# Substitutions in a minibinder against a PqqD family protein

The target was a PqqD family protein from Planctobacterium marinum.

Target sequence: MGLVRQHNMENYNIALHSIVTHSGDHIASELDNEVVMMSIEQGEYYGLGRIGSAIWRLIAEPTKVEDVVSHLTGVYNVSFNQCQEETLAFIQHLNDKGLILICD

Starting binder, 69 residues: QKNPNESEGGFKAKYALSSGPLPREMRRLLKLLIRLLRKGDKSADELREEAAILEELKSMIREQRRAAQ

Co-folded model of the target and the binder:
Amino acid sequence: MGLVRQHNMENYNIALHSIVTHSGDHIASELDNEVVMMSIEQGEYYGLGRIGSAIWRLIAEPTKVEDVVSHLTGVYNVSFNQCQEETLAFIQHLNDKGLILICD
Amino acid sequence: QKNPNESEGGFKAKYALSSGPLPREMRRLLKLLIRLLRKGDKSADELREEAAILEELKSMIREQRRAAQ
């Protein structure tokens, strides 16, 4: 059951312990092996790069951000610190756009 | 040891969360698609229409991406 909050909290900072998943407030599809998303509420479409798309697919089910970072460092030639920094920033952007839920 | 940040345009660029406004025609199609997706009991024709609208939206996005390059 688990989802204790239904709204984006504008001051909430995503952390490694945060558990995140899709909000469902959008239509997402694959285009040329990358994810595109369309939101009526925001009046916008979004395009994700290759890693952003991989993250999006990983969090289709509730997933801890730490596990996302660990997965990416196992696949890409990147330092843990850079991967952590970039992944946290990206997931924060998704939250700011209302594209994910935080399961705390 | 992995060598961080070796590739140009590198690791950070692959996250890329680009965004843009939905043009009027795309918004109209998206509203229709959402209505169909949320309908519980759909005919075969409605399922085909649903798929066709999604493919048209993807085609329009592909065109916008090419125009932006």

The site on the target combined a helical face, including I51, I55, E86 and F90, with a strand running through Y45 and G47 and a neighboring hydrophobic surface formed by I27, L31, V36 and M38.

All structures and changes in binding described here were predicted by computation, and none was measured. Each design was made from, and compared with, the best so far, called the working design. Substitutions always refer to the binder.

1. F11V/K58Y ranked far worse than the starting design. In the binder's first helix, F11 had lain against target I51, Y76, V78, Q82, C83 and E86, whereas valine made no lasting contact. In the third helix, Y58 exchanged a hydrogen bond to the target's E30 backbone for one to S29. Losing the phenyl ring was a plausible cause, although the substitutions were not separated.

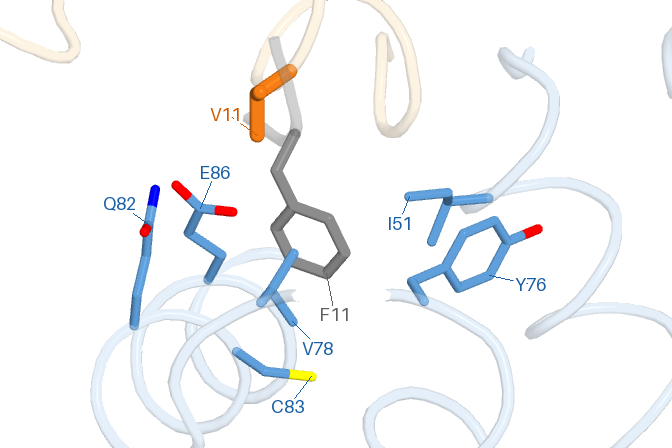
F11V beside target I51, Y76, V78 and C83, with the old side chain gray, the new one orange and target residues blue. Each close-up shows one of several predicted models, with close polar atoms joined by dashes; the text goes by what most predictions agree on, which may be fewer bonds.

2. K12E/I61E was strongly disfavored by the calculation, and the binder could not be placed reliably. K12, in the first helix, had touched target E86, while I61, in the third, had rested on target L31, V36 and M38. Glutamate could have brought repulsion at the former position and buried charge at the latter.

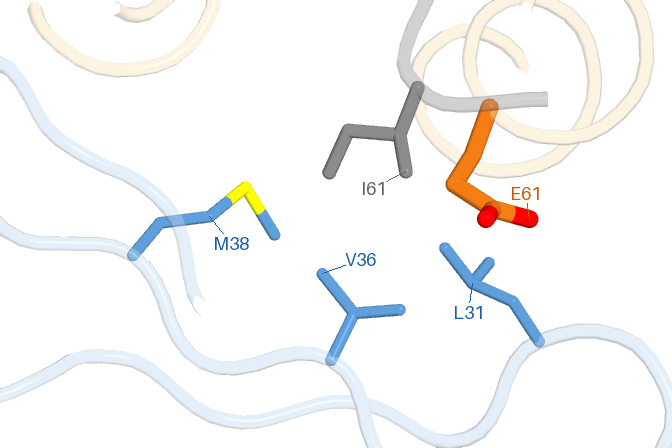
I61E with target L31, V36 and M38.

3. Y15M/L22Y ranked worse. In the first helix, M15 kept much of tyrosine's packing but lost target I51 and the hydrogen bonds to G49 and T87. In the binder's loop, Y22 bonded to the target's S39 backbone but gave up backbone pairing with G43. Reduced aromatic bulk at 15 or a displaced loop could have been responsible.

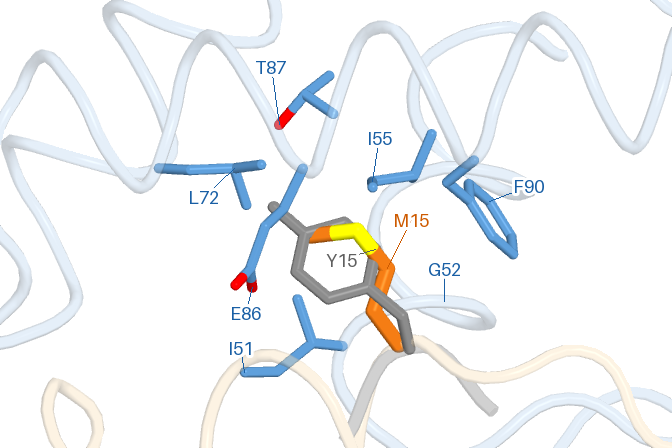
Y15M among target I51, I55, E86, T87 and F90.

4. L17M/I61T was predicted to be damaging. On the binder's strand, M17 retained target Y46, L48 and H93 but lost L94. The smaller, more polar T61 kept only target V36, and binder K58 lost its hydrogen bond to target E30. Thinner hydrophobic packing at both sites probably contributed.

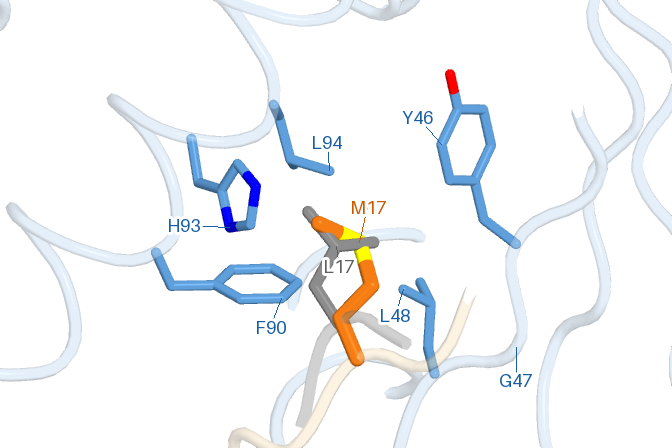
L17M near target Y46, L48, H93 and L94.

5. K12E/K14R was predicted to be tolerated, ranking about the same, and was not kept. E12 still touched target E86 despite their like charges. R14, also in the first helix, preserved backbone hydrogen bonds to target R50, I51 and G52, which need no particular side chain. This tolerance pointed to I61E as the likelier liability in design 2.

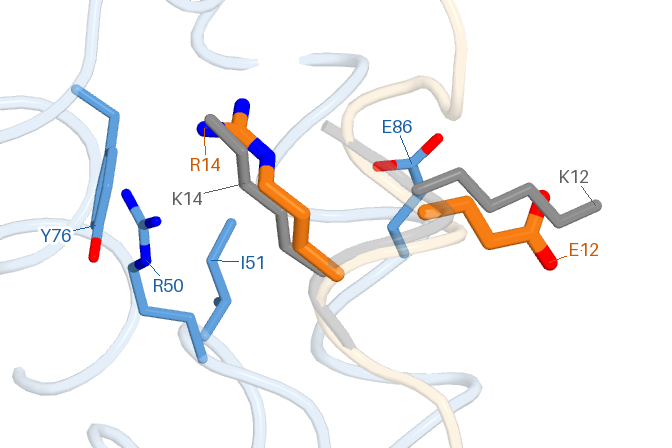
K14R and K12E with target R50, I51, Y76 and E86.

6. K14Q/L22H ranked far worse and gave no dependable arrangement of the complex. Both original residues had made backbone hydrogen bonds to the target, and L22 had also nestled against target G43, E44 and Y45. Polar histidine may have suited that spot poorly, but there were no new contacts to confirm this.

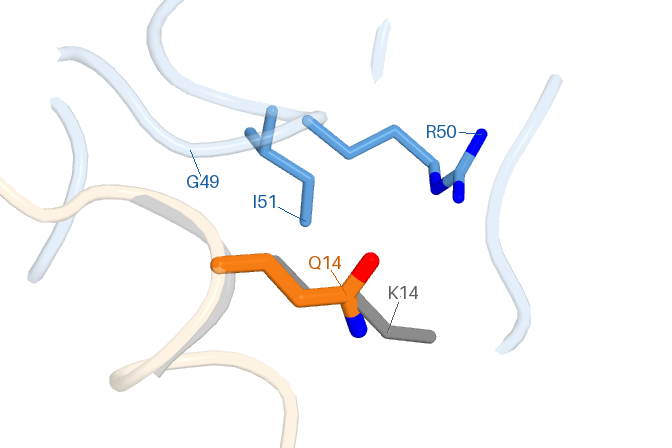
K14Q beside target G49, R50 and I51.

7. I34K/I61T was predicted to be severely damaging, leaving the binder's position uncertain. I34, in the second helix, had covered target I27 and I40. Introducing a charge there while shrinking residue 61 presumably compromised two parts of the same nonpolar face.

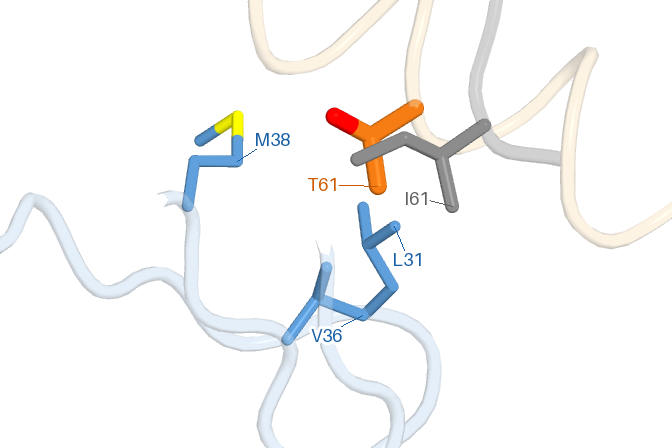
I61T with target L31, V36 and M38.

8. Y15G/L22Y was heavily disfavored, and no reliable complex emerged. Glycine removed the ring that had lain among target I51, I55, T87 and F90, and it also tends to destabilize helices. Since design 3 shared L22Y and suffered less, a substantial side chain at 15 appeared important.

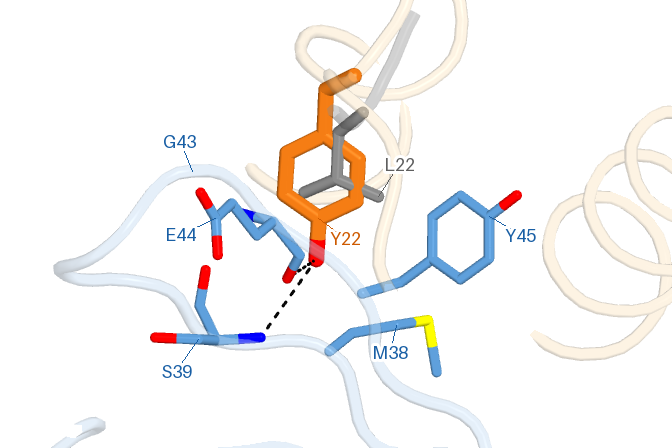
L22Y near target S39, G43, E44 and Y45.

9. With K58N/Q64N, both in the third helix, the binder ranked worse. N58 stayed against target L31 but hydrogen-bonded to S29 instead of the E30 backbone, much as tyrosine had. N64 lost a glancing contact with target Y45, and binder L17 parted from target H93. The cost could not be assigned to one change.

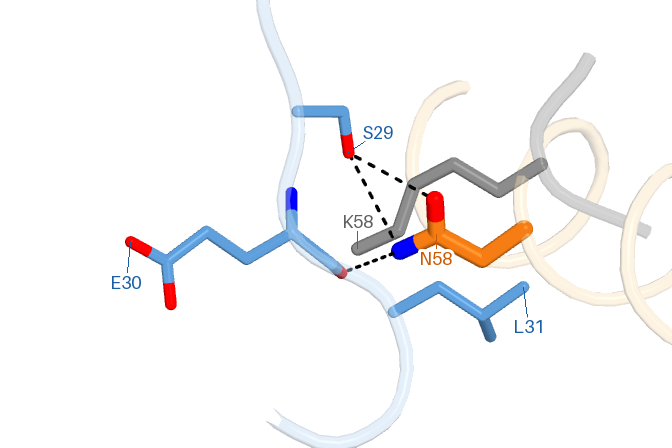
K58N beside target S29, E30 and L31.

10. The calculation disfavored K2E/L22F. Near the binder's N terminus, E2 traded contacts with target T73, Y76 and N77 for a salt bridge to R50. F22 kept leucine's contacts, including the backbone bond, and added target M38. Given these apparent gains, the contacts did not readily explain the decline.

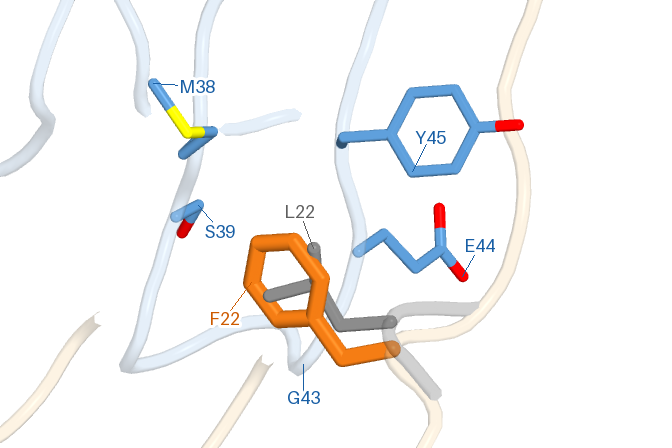
L22F with target M38, G43, E44 and Y45.

11. K2V/K12A left the ranking essentially unchanged, and the starting sequence remained the working design. V2 had no persistent partner, and A12 only grazed target E86. Both lysines therefore seemed dispensable, which suggested that design 10 had suffered from something other than losing the contacts of K2.

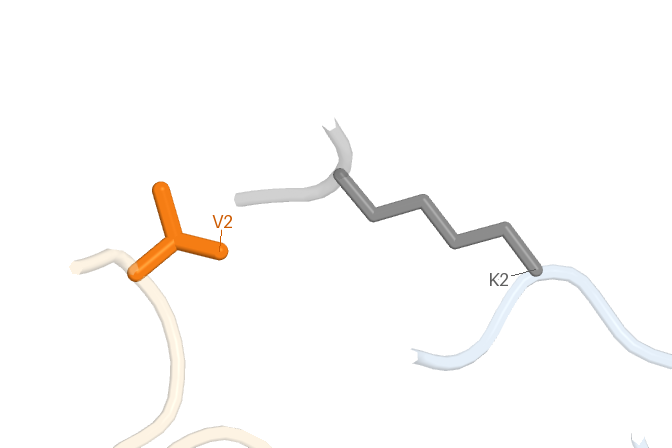
K2V, with the old binder superimposed on the new pose and no target residue near enough to draw.

12. F11I/R62E ranked worse. I11 reached only target I51 and V78. In the third helix, E62 replaced a salt bridge to target D32 with like-charge proximity and lost contact with L31. New polar contacts, including a salt bridge from binder K12 to target E86, evidently did not compensate.

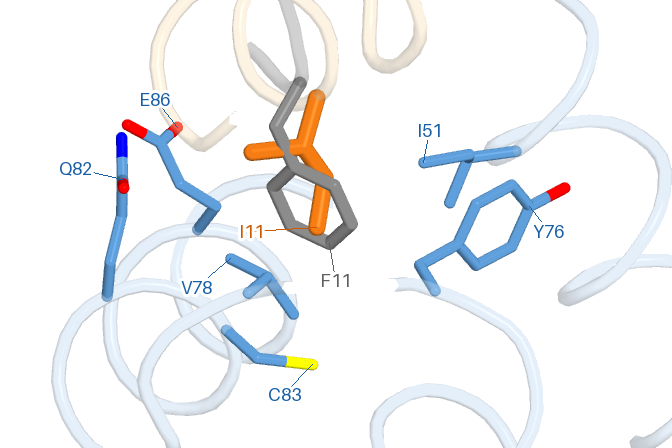
F11I among target I51, Y76, V78, Q82, C83 and E86.

13. N3F/S18W was predicted to be advantageous and became the working design. On the binder's strand, W18 kept the backbone pairing with target G47 and laid its indole against Y45 and G47. F3, in the first helix, met target V75, where asparagine had merely brushed N77. Binder Q64 also settled against target Y45. Added nonpolar contact probably helped, though neither substitution was tested alone.

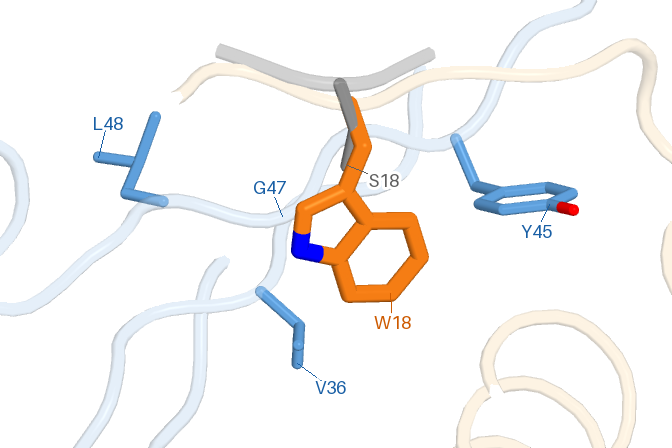
S18W beside target V36, Y45, G47 and L48.

14. I61W/R62D ranked far below the new working design, with no trustworthy placement of the binder. I61 had fitted against target V36, M38 and Y45, where tryptophan may have been too large. Aspartate at 62 removed the positive partner of target D32, as glutamate had in design 12.

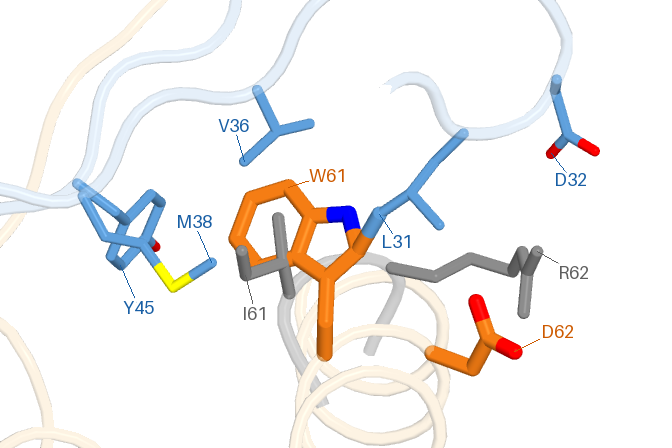
I61W and R62D with target L31, D32, V36, M38 and Y45.

15. P21L/I34Y was predicted to be highly damaging. On the binder's strand, L21 leaned on target E44, where proline had skimmed G43 through Y45. Y34 retained target I27 and added I40. These contacts did not account for the fall; losing proline's rigidity or crowding the second helix were possibilities.

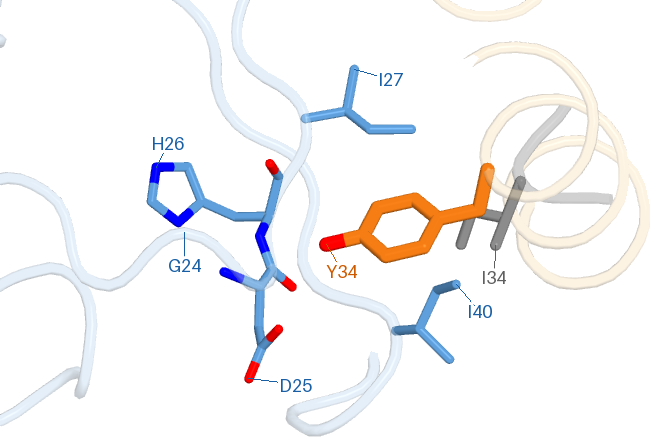
I34Y near target H26, I27 and I40.

16. Y15W/Q64A was favored by the calculation, and both substitutions were carried forward. W15 gave up target F90 and the hydrogen bond to T87 but reached L72 and C83, while still touching I51, I55, E86 and T87. Binder F11 lost target I51, Y76 and C83, and A64 remained against target Y45. The larger ring may have filled the space between the target's helices better, although alanine's helix preference could also have contributed.

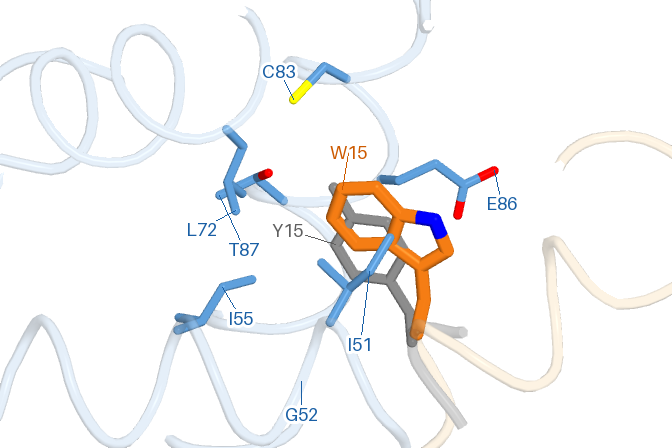
Y15W among target I51, I55, L72, C83, E86 and T87.

17. L22E/L57F ranked far worse and was discarded, its bound geometry unresolved. L22 had lain along target G43 to Y45, and L57, in the third helix, had touched target M38. A carboxylate beside target E44 or excess bulk against M38 could have disrupted the fit.

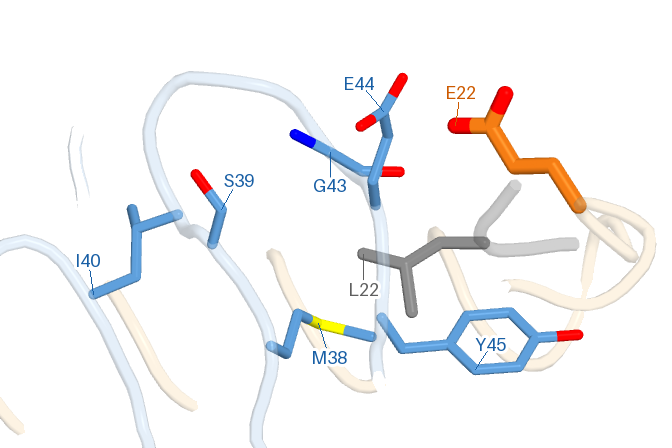
L22E with target M38, G43, E44 and Y45.

Design 16 was the best overall. It carried N3F/Y15W/S18W/Q64A, ranked far better than the start and had a confidently predicted interface.

Final sequence: QKFPNESEGGFKAKWALWSGPLPREMRRLLKLLIRLLRKGDKSADELREEAAILEELKSMIREARRAAQ

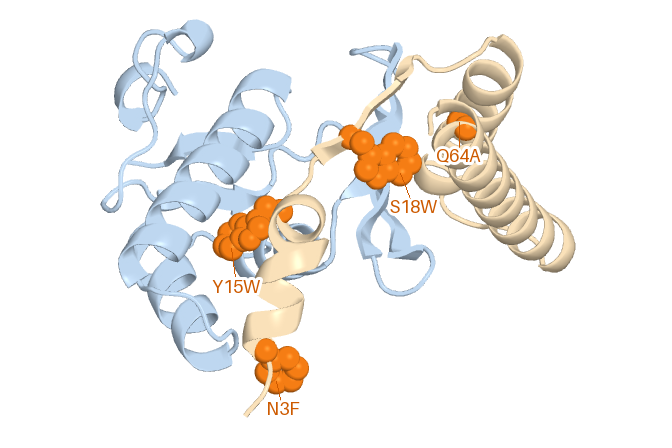
The final complex, with the target pale blue, the binder pale orange and side chains that differ from the start as orange spheres.

The predictions favored a binder that paired its backbone with the target and placed hydrophobic side chains on either side of that pairing. Binder residues 14, 16, 18, 20 and 22 supplied backbone hydrogen bonds along target G43 to G52. The preferred design set aromatic F11 and W15 against the target's helices, L17 against target Y46 and L48, and W18 over target Y45, though each tryptophan arrived with a second substitution. Aliphatic binder residues L30, I34, L57 and I61 covered target I27, V36, M38 and I40. At the edge, binder K58 bonded to the target's E30 backbone, and binder R62 and R65 formed salt bridges with target D32 and E34.

Binder positions 2, 12 and 14 accepted some variation. With the caution that all substitutions came in pairs, the predictions argued against smaller residues at 11 or 15, polar or oversized residues at 61, charge or aromatic bulk at 34, acids at 62, and each replacement tried for L22 or K58.